# Reading a minibinder's interface with a HIT family protein

The target, a HIT family protein from Flavobacteriaceae: MLQNCRRRQFFGFSNLNPNAKGHTLCIPKQEINKIFDINDDLYLGLMAFAKKIAIALEKSVPCKRIGMAVIGLEVPHAHVHLIPLNEMNEMRFENKVTLTPEEFLALVATIQGNL

The starting minibinder, 77 residues long: MEELEKIKKLAEKLKKKYPDNKIKAIRPEIDDEDGEGEPAYLALIQDKNGYYYLAIFDEDGNLLDEIPNIKIPYLFQ

The predicted pose of the binder on its target:
Amino acid sequence: MLQNCRRRQFFGFSNLNPNAKGHTLCIPKQEINKIFDINDDLYLGLMAFAKKIAIALEKSVPCKRIGMAVIGLEVPHAHVHLIPLNEMNEMRFENKVTLTPEEFLALVATIQGNL
Amino acid sequence: MEELEKIKKLAEKLKKKYPDNKIKAIRPEIDDEDGEGEPAYLALIQDKNGYYYLAIFDEDGNLLDEIPNIKIPYLFQ
Repeated sequence: MLQNCRRRQFFGFSNLNPNAKGHTLCIPKQEINKIFDINDDLYLGLMAFAKKIAIALEKSVPCKRIGMAVIGLEVPHAHVHLIPLNEMNEMRFENKVTLTPEEFLALVATIQGNL
Repeated sequence: MEELEKIKKLAEKLKKKYPDNKIKAIRPEIDDEDGEGEPAYLALIQDKNGYYYLAIFDEDGNLLDEIPNIKIPYLFQ
């Protein structure tokens, strides 16, 4: 009973409108509006998941570091932003980049290969 | 390439299964358990009333999971 259910406790999703190449969302399956209302075990699990994805992401995208933010003001489902950073403007949500479908898929495959 | 063709085929299957809904986007799932499961795909779906939800499908279009109540897609802006 069982560890198999944890396969879907969290999932990563390449942001459709990314601030920077590799902008990834880590999303808990459980529907929780505010991040700090989450129970401690789920909170720690989400952060551990986000860290694993961030490590893979840093290997996958040329960047100085991976930025992390939790906001959720307009989406009533807690999620963690992971953004490869070279400049501070990449943490500004009005800053966007465009990727082709091929670029998105190649990036996802690279991230998965680095997990 | 291969993954793009799988996504195009999945999109066609989903359009047939959900003719009243709009499939706004499909992306491969990124998870930390790649060996546990088969490839899975996240679809952003808009229902006929304009509300959004996330659904997870295998490459054959079988529904694996859902996250309801995505009413504003700022998650994907």

The site combines a target strand carrying F11, G12 and F13 with helices that present F49, K52, L105 and Q112. Nearby loops supply the positive charges of R8 and K29. At the start, the binder's first strand pairs with target G12 through the backbone of I30, its first helix rests on target L105, and its C-terminal loop reaches target F13, L16 and V75.

All structures and binding outcomes here are computed predictions, with no experimental measurement behind them. Each design modifies the current lead, the best sequence up to that point, and is compared with it.

## The first helix and first strand

When you put E3T into the binder, predicted affinity holds about level. Glutamate and threonine both touch target L105 from the first helix, which suggests that this contact needs no negative charge. The starting sequence remains the current lead.

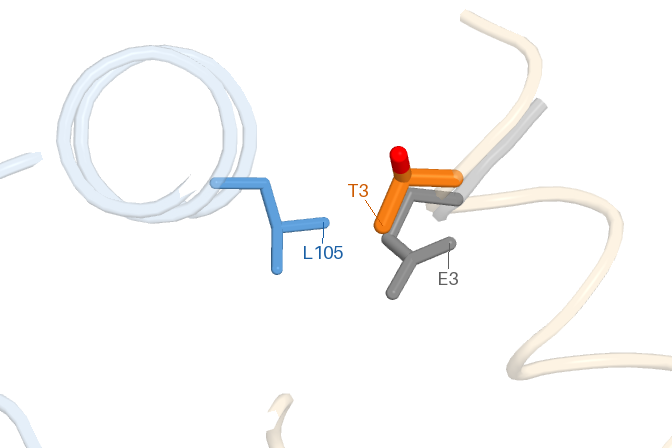
E3T beside target L105, with the old side chain in gray, the new one in orange and the target in blue. In every panel, a dashed line is a polar contact in that particular model; the description keeps to bonds found in a majority of the models.

The modelled grip of the E29I, D31Q, Y74L design tightens. On the first strand, position 29 gives up a salt bridge to target R8 and a backbone hydrogen bond to Q112, but stays against F11, a natural partner for isoleucine. Binder Q31 now makes a backbone hydrogen bond with target Q112, and loop residue L74 settles on target V75, which tyrosine only grazed. The pose shifts, and no single replacement can take the credit. All three carry forward.

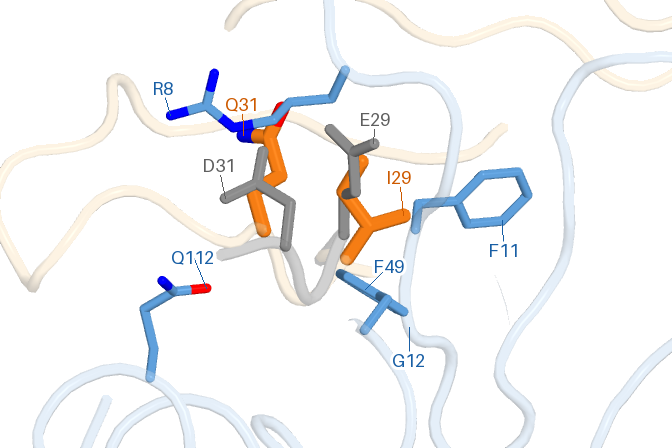
E29I and D31Q with target R8, F11, G12, F49 and Q112.

The D32E design shows improved predicted binding. In the current lead, this first-strand aspartate lies against target F49 and K52. Glutamate keeps both contacts and adds a salt bridge to K52 and a backbone hydrogen bond to target R8. Its extra methylene plausibly helps the charge reach the lysine in this pose. E32 is kept.

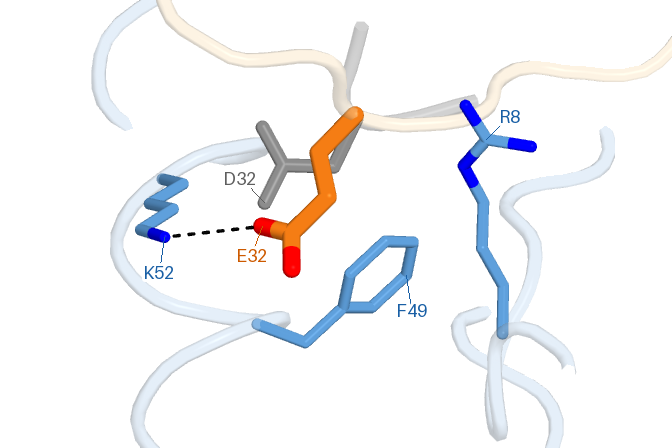
D32E with target R8, F49 and K52.

## The C-terminal loop and second strand

With E32D and I72Q in the binder, computed affinity falls. Shortening residue 32 removes the salt bridge and hydrogen bond just gained. In the loop, I72 lay against target F11 and I27, whereas glutamine finds no stable partner in the shifted pose. Either loss could matter, and neither replacement is kept.

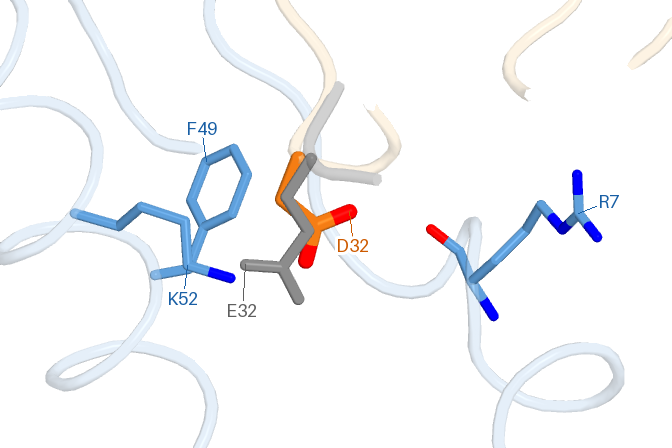
E32D with target R7, F49 and K52.

The predicted grip of the E38D, F76L design loosens sharply. Second-strand position 38 has little contact with either acid in place. In the loop, phenylalanine against target F13 gives way to leucine against target L16. The pose shifts, and binder R27 and L42 lose target F13 and F11, respectively. Poorer coverage of these aromatic rings may explain the drop, and the pair is set aside.

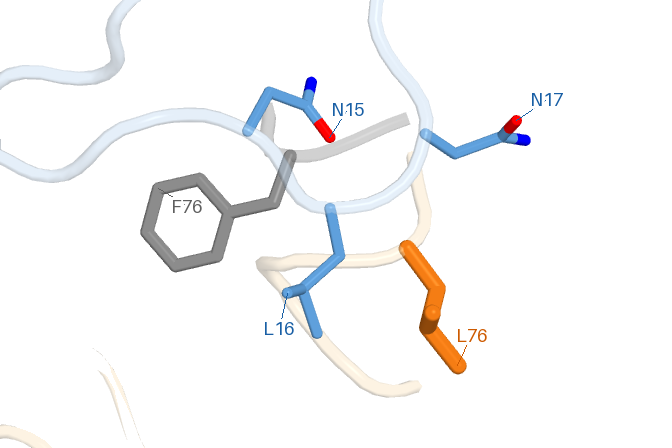
F76L with target N15, L16 and N17, the old binder laid onto the new pose.

The G37L, I72Q design is predicted to bind better. Glycine at second-strand position 37 had no lasting contact, while leucine reaches target F49, K52, I53 and L115, a largely nonpolar patch. As the pose shifts, position 72 leaves target F11 and I27 for V75, P76 and H77, and makes a backbone hydrogen bond to target E31. Notice that the same glutamine had no partner when paired with E32D: contacts depend on context. Both replacements join the current lead.

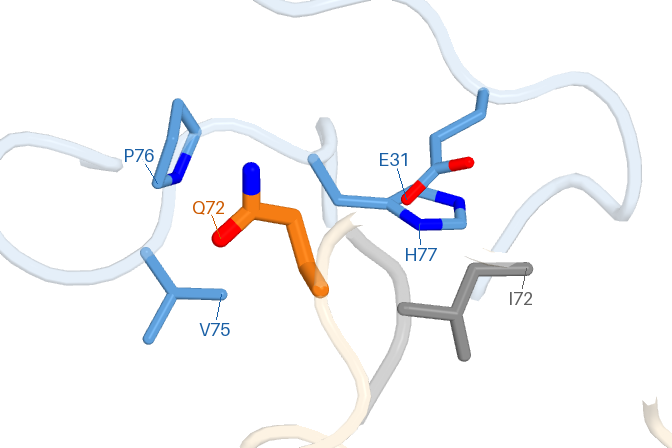
I72Q with target E31, V75, P76 and H77, the old binder laid onto the new pose.

## Across the sheet and its flanks

When you introduce R27Y, expected affinity stays about the same. Arginine and tyrosine both rest on target F13 and L16 from the first strand, so an aliphatic stem and an aromatic ring seem to serve equally. R27 stays.

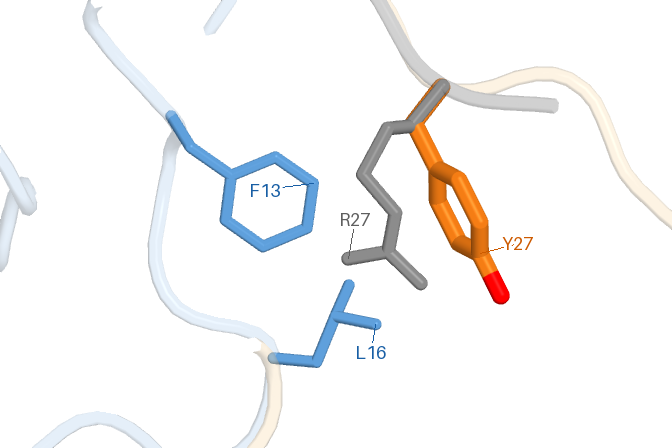
R27Y with target F13 and L16.

The modelled grip of the E3W, I67E, I70R design loosens. In the helix, tryptophan exchanges contact with target L105 and a hydrogen bond to Q112 for contact with A109. Fourth-strand E67 adds a salt bridge to target K29, but binder Q31 loses its hydrogen bond to that lysine. Loop position 70 loses its faint contact with target E31, and neighboring K71 also lets go of E31. A new salt bridge does not guarantee a net gain, and all three replacements are dropped.

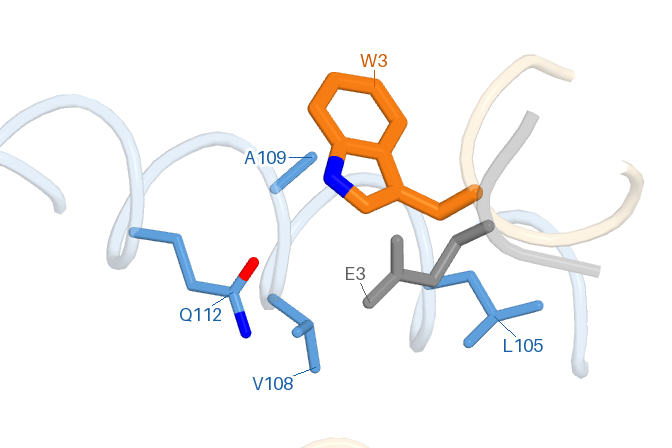
E3W with target L105, V108, A109 and Q112.

The L37I, D65H design shows greatly reduced predicted binding. In a shifted pose, isoleucine touches target Q112 instead of leucine's nonpolar patch, perhaps because branching next to the backbone fits poorly there. On the fourth strand, histidine trades a salt bridge with target K29 for packing and a hydrogen bond to its backbone. The two effects cannot be separated, and the current lead stands.

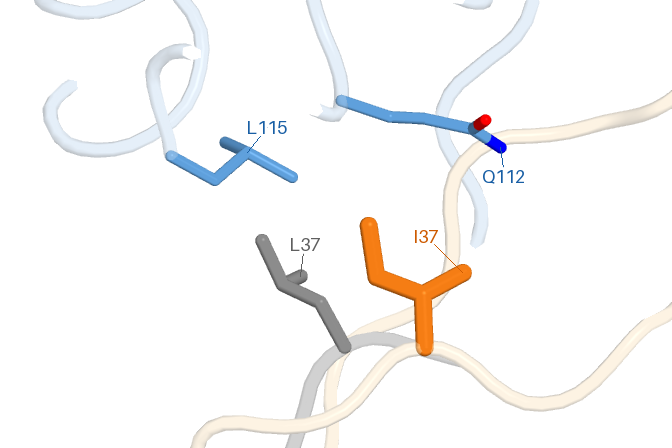
L37I with target Q112 and L115, the old binder laid onto the new pose.

Put L37R, L42F and L64I into the binder, and computed affinity falls steeply. Arginine holds none of leucine's contacts at 37, consistent with a charge being unwelcome at a nonpolar patch beside target K52. The pose shifts, and binder I30 loses target I53 and L115. Second-strand F42 adds target F13 to its F11 contact, while fourth-strand position 64 largely withdraws from target R8. None is retained.

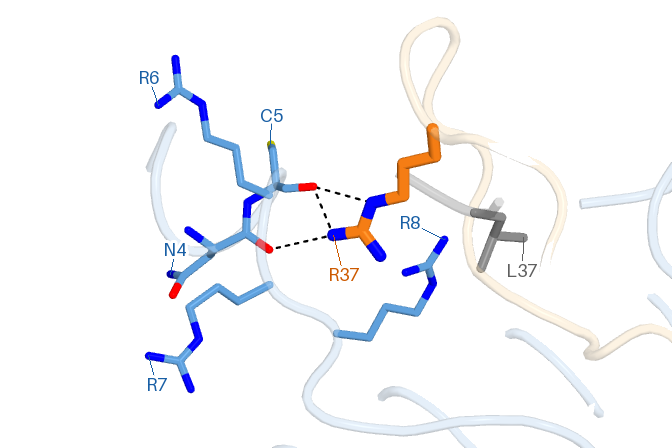
L37R with target N4, C5, R6, R7 and R8, the old binder laid onto the new pose.

The predicted grip of the I70V, Q77I design neither tightens nor loosens appreciably. Before and after, these loop positions only brush target E31 and L16, respectively, so there is probably little to gain or lose. The current lead is unchanged.

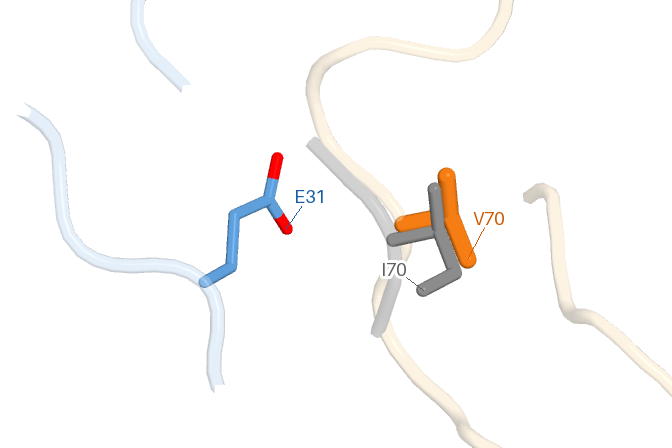
I70V beside target E31.

## Around target F49 and I53

The E32D design, now with no accompanying replacement, shows essentially unchanged predicted binding. Aspartate gives up target K52 but keeps F49, lies against R8 and F10, and hydrogen-bonds to the target backbone from R8 to F10. These bonds may offset the lost salt bridge, so glutamate's earlier advantage appears to depend on its surroundings. E32 stays.

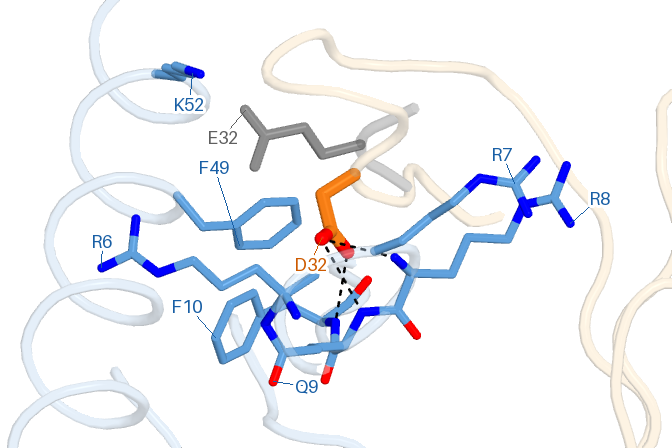
E32D with target R6 through F10, F49 and K52.

When you put E32F at the same position, predicted affinity falls. Phenylalanine still touches target F49 and K52 but cannot form a salt bridge, and binder G35 loses its backbone hydrogen bond to K52. Packing alone seems insufficient where either acid can make polar interactions. The replacement is discarded.

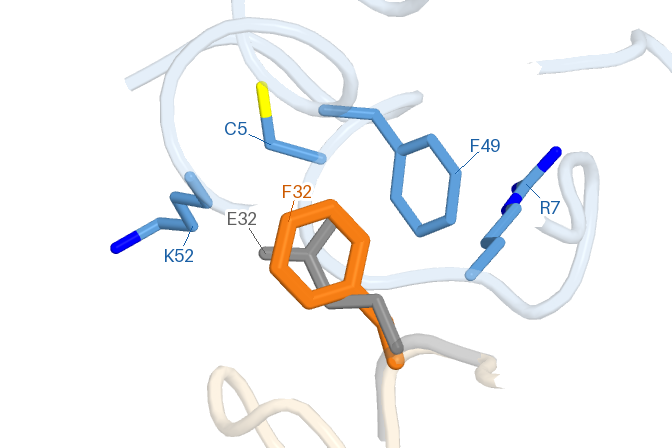
E32F with target C5, R7, F49 and K52.

The computed grip of the I30T design loosens. This first-strand residue keeps its backbone pairing with target G12 and its contacts with I53 and L115. A likely cost is placing a smaller, hydroxyl-bearing side chain among hydrocarbons, although the binder's loop also loses contacts with target E31. I30 stays.

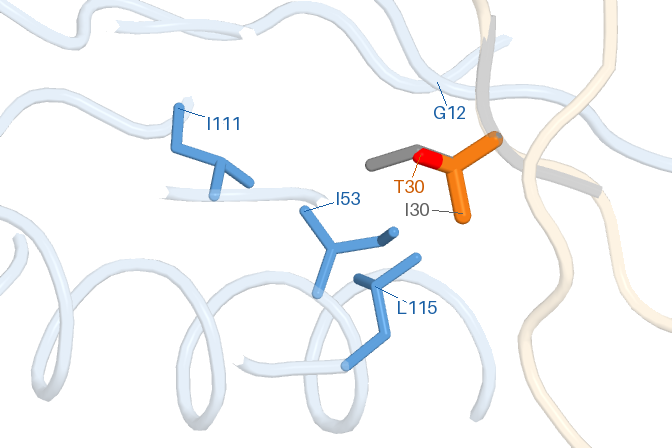
I30T with target G12, I53, I111 and L115.

The L37A, K71R design shows stronger predicted binding. Alanine keeps only target F49 among leucine's partners, and loop residue R71 loses lysine's contacts with target E31, so the local contacts do not explain the gain. Elsewhere, binder E3 and I7 pick up target A109 and L105, and binder R27 hydrogen-bonds to the backbone of target S14, while binder E32 loses target K52. A small residue at 37 may let other parts settle, but its effect is not isolated. This becomes the current lead.

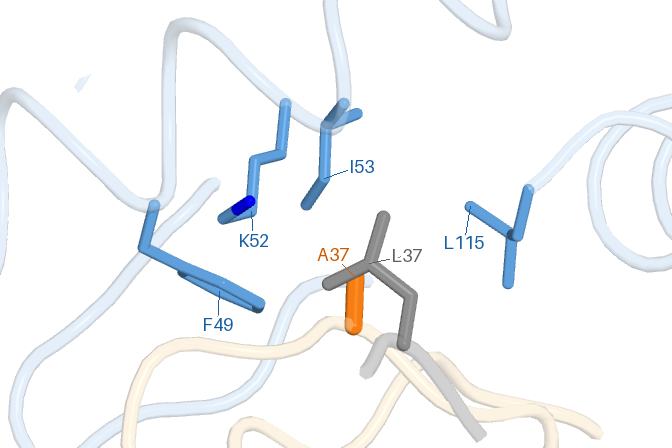
L37A with target F49, K52, I53 and L115.

## The acidic turn and the C-terminal region

With D34P, E36D and I56T in the binder, expected affinity falls sharply. D34, in the turn between the first two strands, touches target R6 and hydrogen-bonds to the backbone of R7. Proline has neither an amide hydrogen nor a carboxylate, and lies against target Q112 in a shifted pose. The shorter acid at 36 loses its salt bridge to target K52, while third-strand T56 gains target F11. The lost polar contacts are a plausible cause, and the design is set aside.

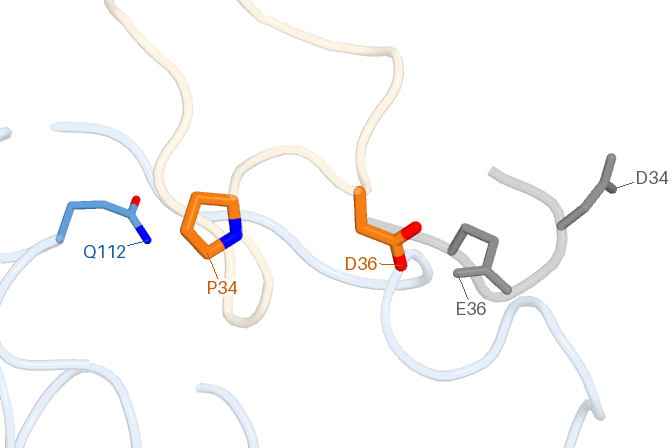
D34P and E36D with target Q112, the old binder laid onto the new pose.

The modelled grip of the I67R, L75F design loosens greatly. Fourth-strand I67 lay against target F11 and K29, whereas arginine finds no stable contact, possibly because the lysine repels it. In the loop, phenylalanine keeps leucine's contacts with target F11 and F13 and adds I27. Suspicion falls on the arginine, though without a separate test. Neither is kept.

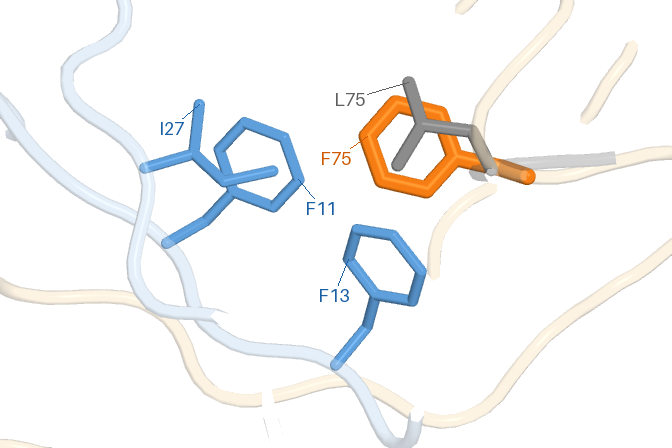
L75F with target F11, F13 and I27.

The D34L, P73T design shows much weaker predicted binding. Leucine loses the turn's contacts with target R6 and R7, and binder E33 loses its salt bridge to R6. Loop position 73 only skims target V75 either way, though removing proline may change flexibility. Both designs that replace D34 fare badly, which suggests an anchoring role, but each carries other replacements. The current lead stands.

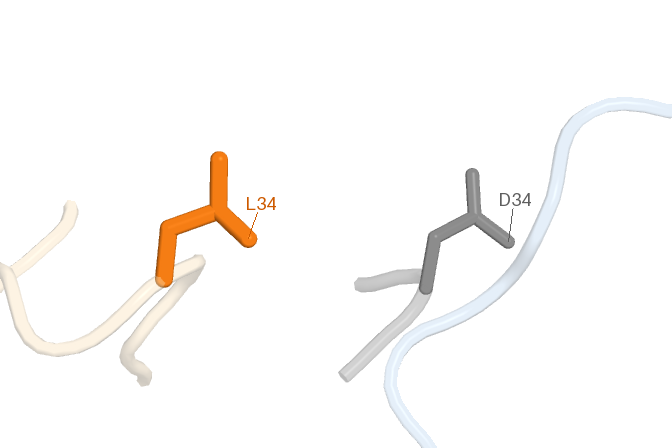
D34L, the old binder laid onto the new pose, with no target residue close enough to be drawn.

## The whole interface

The best design overall comes from the L37A, K71R step: MEELEKIKKLAEKLKKKYPDNKIKAIRPIIQEEDGEAEPAYLALIQDKNGYYYLAIFDEDGNLLDEIPNIRQPLLFQ

Relative to the start, it carries E29I, D31Q, D32E, G37A, K71R, I72Q and Y74L. It is predicted to bind far better, and its interface is modelled with confidence.

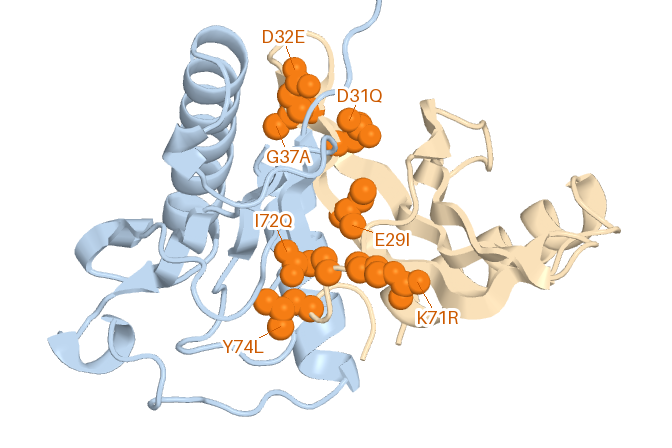
The final complex, with the target in pale blue, the binder in pale orange and side chains that differ from the start as orange spheres.

The predictions favor a binder whose first strand and turn hydrogen-bond along the target backbone, with binder I30, E32 and D34 pairing with target G12, F10 and R7. Position 30 does better with nonpolar isoleucine than with threonine, and position 32 with an acid than with phenylalanine. Acids also complement the site's positive charges: binder E33 meets target R6 and R8, E36 meets target K52, and D65 meets target K29.

Nonpolar binder residues I29, I67, L74 and L75 cover target F11 and F13, while the first helix covers target L105. At binder position 37, beside target F49, the favored designs carry alanine or leucine. Binder positions 3, 27, 70 and 77 tolerate some variation.

The predictions argue against replacing binder D34, D65 or F76, charging position 67, or placing isoleucine or arginine at 37, although each of these warnings comes from designs with several replacements at once.